# Nanobody design against a Sphaerotilaceae phospholipase/carboxylesterase/thioesterase domain-containing protein

Target sequence: MSIDPPANATPTPPAIVHLPASGAVDLCFVLLHGVGGDAASMAPLREALREQYPQAALVSLNGPEALADGGQAWFDVQGLDADTLLQRLDAALPALVQRIQAWGQHFELSWERVALAGFSQGATMALEAVQAQDQLAGRVLAFSGGHARAPQHAPQEVSLHLLHGLADELVPYQPVVAMARSLVALGADVTADVLPEVGHALHPKLVERGMEQLRTFVPARVWRSAMEAAQAQKDQEEEQAQADGAKPQA

Starting nanobody, numbered sequentially along the chain: DVQLVESGGGLVNPGGSLRLSCAASGRTSGILAMGWFRQAPGKEREFVVAITFYGYTYDAVSLEGRFTISRDNAKNTVYLQINSLRPEDTAVYYCASINKFWGDSLRRPDSYDYWGQGTLVTVSS

The two are predicted to dock like this:
Amino acid sequence: MSIDPPANATPTPPAIVHLPASGAVDLCFVLLHGVGGDAASMAPLREALREQYPQAALVSLNGPEALADGGQAWFDVQGLDADTLLQRLDAALPALVQRIQAWGQHFELSWERVALAGFSQGATMALEAVQAQDQLAGRVLAFSGGHARAPQHAPQEVSLHLLHGLADELVPYQPVVAMARSLVALGADVTADVLPEVGHALHPKLVERGMEQLRTFVPARVWRSAMEAAQAQKDQEEEQAQADGAKPQA
Amino acid sequence: DVQLVESGGGLVNPGGSLRLSCAASGRTSGILAMGWFRQAPGKEREFVVAITFYGYTYDAVSLEGRFTISRDNAKNTVYLQINSLRPEDTAVYYCASINKFWGDSLRRPDSYDYWGQGTLVTVSS
Repeated sequence: MSIDPPANATPTPPAIVHLPASGAVDLCFVLLHGVGGDAASMAPLREALREQYPQAALVSLNGPEALADGGQAWFDVQGLDADTLLQRLDAALPALVQRIQAWGQHFELSWERVALAGFSQGATMALEAVQAQDQLAGRVLAFSGGHARAPQHAPQEVSLHLLHGLADELVPYQPVVAMARSLVALGADVTADVLPEVGHALHPKLVERGMEQLRTFVPARVWRSAMEAAQAQKDQEEEQAQADGAKPQA
Repeated sequence: DVQLVESGGGLVNPGGSLRLSCAASGRTSGILAMGWFRQAPGKEREFVVAITFYGYTYDAVSLEGRFTISRDNAKNTVYLQINSLRPEDTAVYYCASINKFWGDSLRRPDSYDYWGQGTLVTVSS
């Protein structure tokens, strides 16, 4: 009669949530760890984000799969091949999308004000999540990970920042660079940084480059909006000049 | 709590081939990579080959491509194929796994969390 529960029946450990000191939340970063990590292992990135975005909520999630040595995963990586990788990833994505949406709703933020940041398996989950769900997040920082399959389209109005180590042996940089080129060919808003002498880690150099991309990169959606506003103002000024020129000089 | 068991070692003639197996059991759901190392008497343990969960393989350049790794996902087993055996290949061969990738390189023994007992390969001189 007694049946042992499946490995994934254990409750997912709670997220680590950091709130702005003011209590007002203008942005939300959802952080996704790699295999064998957990919400706590994202601390180096969480600290950098806290410093740069004091108005942001920082939500570090735990993957649902508990590992034997402690730590979590987003799906089981044992015995992967190309088909089982995609099957397990696809099975895990809907729950992750729902969790991301729930946190954005909790803070009453539009999707443009939600960003995802993932490391390794978590980077893959973040990239695949915005492929699968439009209007999920406005930015993705993908550290040391890439898509599990060739991207099918440019994710709508999402800026993708790929940050990778040249010396990463667990996840080689070459397929990630090839993926970045595919995303550009599809029209995606993408940056890719490959840093020398960096292995498979949330390395300080990768984190700083990610912070720099967040500070300096103007998303295509923002640039387009600014160009549309400038054209509308130019049109309004031309209309006013014509109307003023037609009015009597009293 | 991963257990790794090597098999397939033995005595071979120079120029021969040998296939070693490493079966993983226990809580294997977090394995990120598996590798083979070897240790000759009086020498440090040295990297031979490894395979990651994405299927990428790496070998020691000094071994000139004579060692290849493959994986049977259904059996949680990796194989080491050793070709063109030389007397200097005589060593105890160890299987190891990375379950938490916190190290700098999969080529370093201290990056591996679990180790097998080893299997002896002797190449006659």

Every structure and binding effect described here is a computational prediction, not a measurement.

## CDR2 and its neighboring loops

Round 1. What happens when the binder's tyrosine 58 is changed to isoleucine and asparagine 99 to serine?

Result: Predicted binding is much weaker, and the starting design stays. In that design, Tyr58 in CDR2 lies against the target's Glu169 and hydrogen-bonds to its backbone, while Asn99 in CDR3 only grazes the target's Asp69. The variant has no reliable pose, but isoleucine cannot supply that side-chain bond, making position 58 the likelier cause.

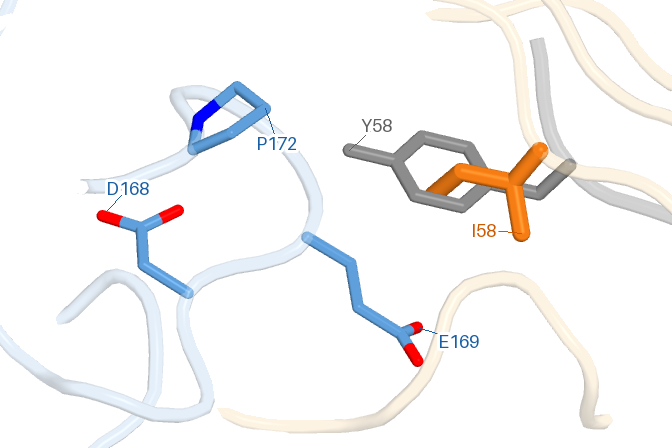
Tyrosine 58 to isoleucine, with the old side chain gray, the new one orange, and target Asp168, Glu169 and Pro172 blue. These views use one predicted model apiece and draw its polar contacts as dashes; a bond that most other predictions lack is treated as absent in the text.

Round 2. How does the binder fare with tyrosine 58 to lysine and phenylalanine 101 to isoleucine?

Result: Predicted affinity is far lower, so both changes are dropped. Lysine might seem to suit the target's acidic Glu169, but it lacks tyrosine's rigid ring. Phe101 in CDR3 normally rests against the target's Leu170 and His200. With no dependable model of the complex, the two losses cannot be separated.

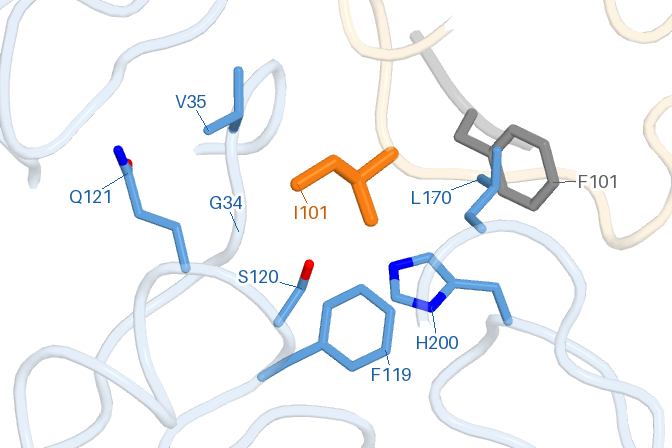
Phenylalanine 101 to isoleucine, with target residues including Val35, Leu170 and His200.

Round 3. What follows from changing serine 29 to aspartate and tyrosine 58 to glutamate?

Result: The predicted effect is strongly negative, and the pair is discarded. Ser29 in CDR1 lightly brushes the target's Leu67 and Asp76 through Gln78. The variant's placement is uncertain, but repulsion is plausible: the new acids would sit near the target's Asp76 and Glu169, respectively.

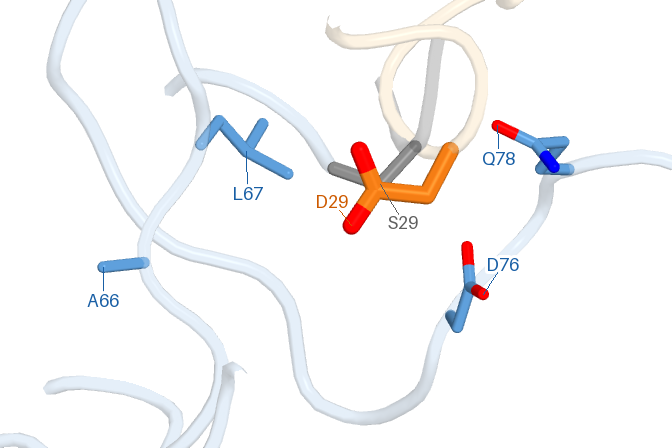
Serine 29 to aspartate, laid onto the earlier pose, with target Ala66, Leu67, Asp76 and Gln78.

Round 4. What about phenylalanine 53 to asparagine together with serine 105 to leucine?

Result: Predicted binding is far weaker, and neither change is kept. Phe53 in CDR2 meets the target's Leu80, and Ser105 in CDR3 hydrogen-bonds to the target's Glu169. No trustworthy pose emerges. Either a polar amide facing leucine or the loss of serine's hydroxyl could be responsible.

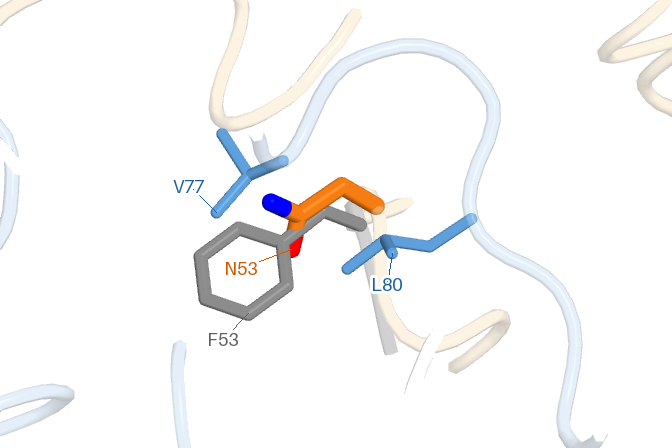
Phenylalanine 53 to asparagine, laid onto the earlier pose, with target Val77 and Leu80.

## Around the target's Ala68 and Leu80

Round 5. In CDR1, what is the effect of serine 29 to lysine and glycine 30 to serine?

Result: Predicted affinity is much lower, leaving the starting design in place. Both original residues are small and only skim the target near Leu67 and Val77. Larger ones may crowd this spot, or losing glycine may strain the loop, but the variant cannot be placed well enough to tell.

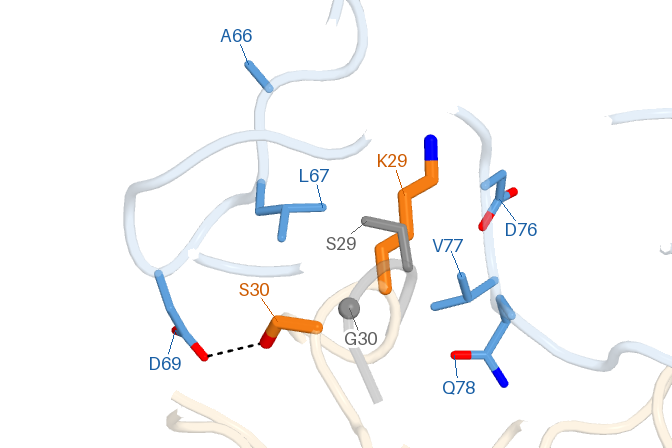
Serine 29 to lysine and glycine 30 to serine, with target residues including Leu67, Asp76 and Val77.

Round 6. What do serine 29 to glutamate, phenylalanine 53 to tyrosine and phenylalanine 101 to isoleucine do together?

Result: Predicted binding is about the same, and the changes are not adopted. The binder's Glu29 hydrogen-bonds to the backbone of the target's Ala68, and Tyr53 reaches the target's Val77 as well as Leu80. The binder's Ile101 meets the target's Gly36 instead of Leu170 and His200. Gains and losses may cancel. Since Ile101 and an acid at 29 are tolerated here, suspicion in rounds 2 and 3 shifts toward position 58.

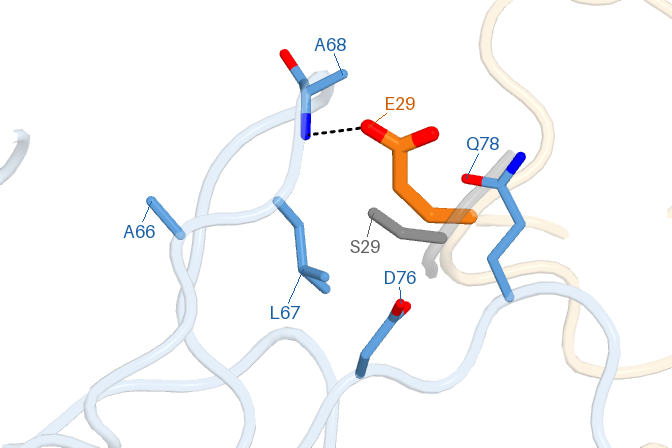
Serine 29 to glutamate, with target residues including Leu67, Ala68 and Asp76.

Round 7. How does the binder respond to threonine 28 to leucine, asparagine 99 to arginine and aspartate 110 to glutamate?

Result: Predicted binding is much stronger, and this becomes the best design so far. Arg99 presses against the target's Asp69, which asparagine only grazed, offering a long, positive side chain to an acid. Leu28 in CDR1 keeps threonine's contact with the target's Gln78, while position 110 in CDR3 makes no lasting contact either way. The binder's Ser29 also gains a hydrogen bond to the target's Ala68 backbone, and its Tyr54 reaches the target's Leu80. Charge pairing is an appealing explanation, but no single change is isolated.

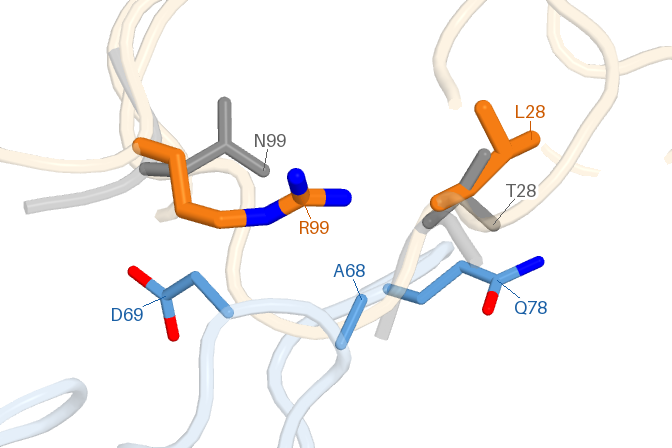
Asparagine 99 to arginine and threonine 28 to leucine, with target Ala68, Asp69 and Gln78.

Round 8. What comes of phenylalanine 53 to valine and leucine 106 to valine?

Result: Predicted affinity is higher, and both changes are carried forward. Val53 still meets the target's Val77 and Leu80 but gives up Leu170. The binder's Tyr54 picks up that contact while leaving the target's Leu85, so the smaller neighbor may let its ring settle differently. Val106 in CDR3 loses leucine's packing against the target's Glu169 but keeps the hydrogen bond, which comes from the binder's backbone.

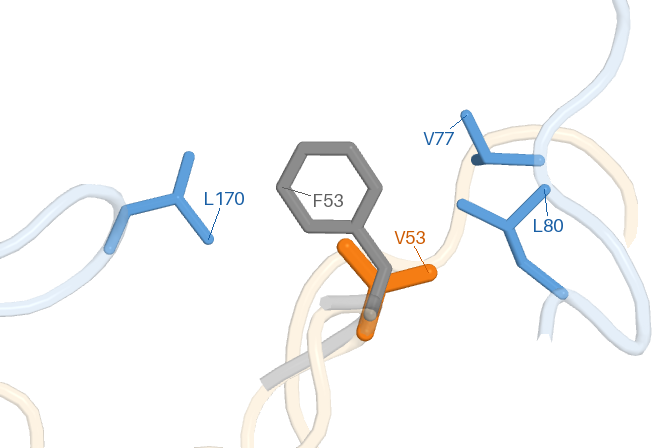
Phenylalanine 53 to valine, with target Val77, Leu80 and Leu170.

Round 9. What if serine 29 becomes lysine, valine 53 tyrosine and valine 106 histidine?

Result: The predicted effect is strongly negative, so the round 8 design stands. Lys29 forms a salt bridge with the target's Glu65 and lies along Leu67 and Asp76, but the bond to Ala68 disappears. His106 touches the target's Glu169 without the backbone hydrogen bond. Tyr53 keeps valine's partners, yet the binder's Tyr54 loses the target's Leu80 and Leu170. These losses apparently outweigh both the salt bridge and a new hydrogen bond from the binder's Asn76 to the target's Gln78.

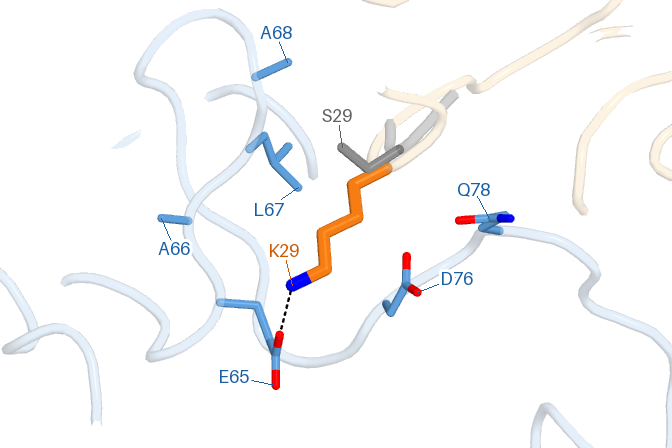
Serine 29 to lysine, with target residues including Glu65, Ala68 and Asp76.

## The target's Val77 and Leu170 patches

Round 10. How do tyrosine 54 to asparagine, tyrosine 58 to phenylalanine and phenylalanine 101 to aspartate affect the design?

Result: Predicted binding is far weaker, and all are rejected. Tyr54 in CDR2 spans the target's Leu80, Leu170 and Val171, and the binder's Phe101 also covers Leu170. Small polar replacements seem ill suited to this greasy surface, and Phe58 lacks the hydroxyl for bonding to the target's Glu169. No credible pose is available to apportion the blame.

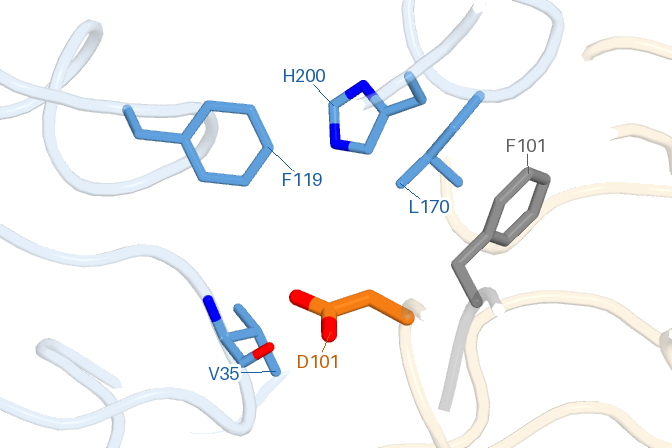
Phenylalanine 101 to aspartate, laid onto the earlier pose, with target Val35, Phe119, Leu170 and His200.

Round 11. What happens with serine 29 to phenylalanine and tyrosine 58 to isoleucine?

Result: Predicted affinity is much lower, and the best design so far is unchanged. Ile58 still touches the target's Glu169 but makes no hydrogen bond. Phe29 loses the bond to the target's Ala68 and finds no stable partner. The binder's Val53 and Tyr54 also lose the target's Val77 and Leu80, respectively, suggesting that the missing bonds help position the loops.

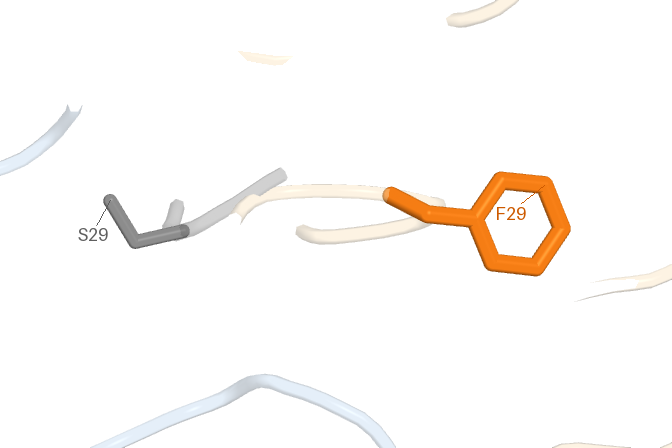
Serine 29 to phenylalanine, with the old binder laid onto the new pose and no target residue near enough to draw.

Round 12. What is the effect of leucine 28 to threonine, isoleucine 31 to threonine and valine 53 to isoleucine?

Result: Predicted binding is weaker, so these changes are set aside. Thr28 only skims the target's Gln78, and Thr31 in CDR1 loses a faint contact with the target's Val77. Ile53, though larger than valine, leaves Val77 and merely brushes the target's Leu80. This looser fit seems to cost more than is gained as the binder's Arg99 bonds to the target's Gly70 backbone and its Val106 nestles against the target's Glu169.

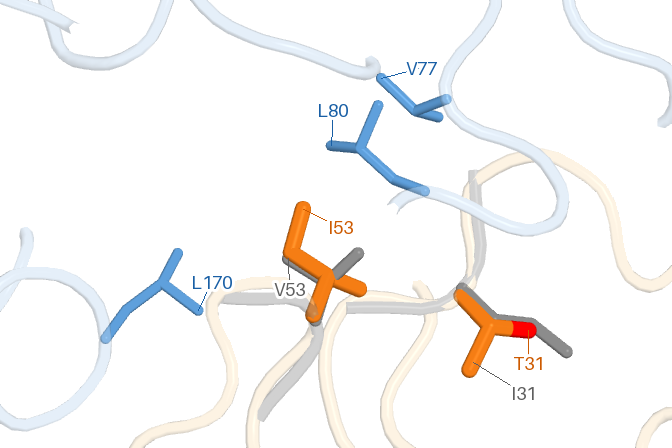
Valine 53 to isoleucine and isoleucine 31 to threonine, with target Val77, Leu80 and Leu170.

## Near the target's His200 and Pro172

Round 13. In CDR3, what follows from tryptophan 102 to aspartate and aspartate 104 to isoleucine?

Result: The predicted effect is positive, giving a new best design so far. Trp102 has no persistent contact, whereas Asp102 lightly touches the target's His200 and Ala201. Position 104 grazes the target's Glu169 before and after, and the binder's Phe101 now packs against that glutamate too. Removing an acid beside Glu169 may ease repulsion, though these small contact shifts do not settle the cause.

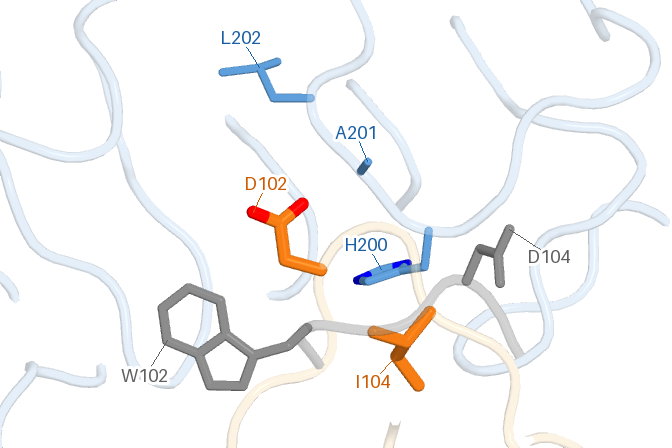
Tryptophan 102 to aspartate and aspartate 104 to isoleucine, with the old binder laid onto the new pose and target His200, Ala201 and Leu202.

Round 14. What do leucine 32 to methionine and tyrosine 56 to tryptophan do?

Result: Predicted affinity is essentially unchanged, and neither is retained. Met32 in CDR1 meets the target's Val35 and Leu170, just as leucine does. Trp56 in CDR2 extends tyrosine's contact with the target's Pro172 to Pro175. Both positions seem to tolerate chemically similar substitutes.

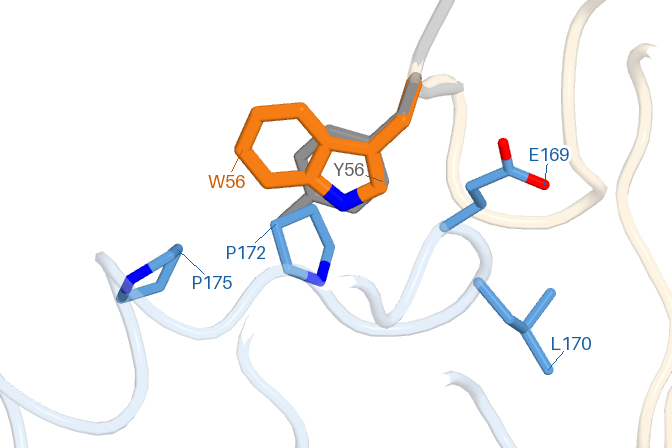
Tyrosine 56 to tryptophan, with target Glu169, Leu170, Pro172 and Pro175.

## What the target wants

The best design overall comes from round 13 and includes the changes from rounds 7 and 8. Its modelled interface is confident, and its predicted binding is much stronger than the starting design's.

Final nanobody: DVQLVESGGGLVNPGGSLRLSCAASGRLSGILAMGWFRQAPGKEREFVVAITVYGYTYDAVSLEGRFTISRDNAKNTVYLQINSLRPEDTAVYYCASIRKFDGISVRRPESYDYWGQGTLVTVSS

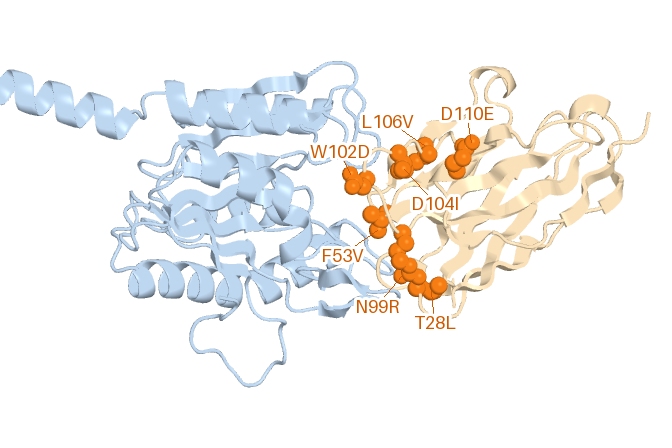
The final complex, with the target pale blue, the binder pale orange and the changed side chains as orange spheres.

The predictions favor surrounding the target's Glu169 with polar partners: hydrogen bonds from the binder's Tyr58, Ser105 and Val106 backbone, and a salt bridge from Arg107. Every variant replacing Tyr58 has far weaker predicted binding, although each carries other changes too.

They also favor hydrophobic cover for the target's Val77, Leu80, Leu170 and Val171, shared among the binder's Leu32, compact Val53, and aromatic Tyr54 and Phe101. The binder's framework residues Arg71 and Asn73 add hydrogen bonds to the Leu80 backbone, and its Gly103 bonds to the target's His200, backbone to backbone.

At the target's Asp69, the favored partners are a positive Arg99, which forms a salt bridge in the final model, and a hydrogen-bonding Tyr114. Nearby, the binder's Ser29 bonds to the target's Ala68 backbone, and its Leu28 rests on the target's Gln78.

With the caution that all changes come in combinations, the predictions argue against replacing the binder's Tyr58, putting lysine or phenylalanine at 29, placing small polar residues on the hydrophobic patches, or trading established hydrogen bonds and packing for a new charge pair.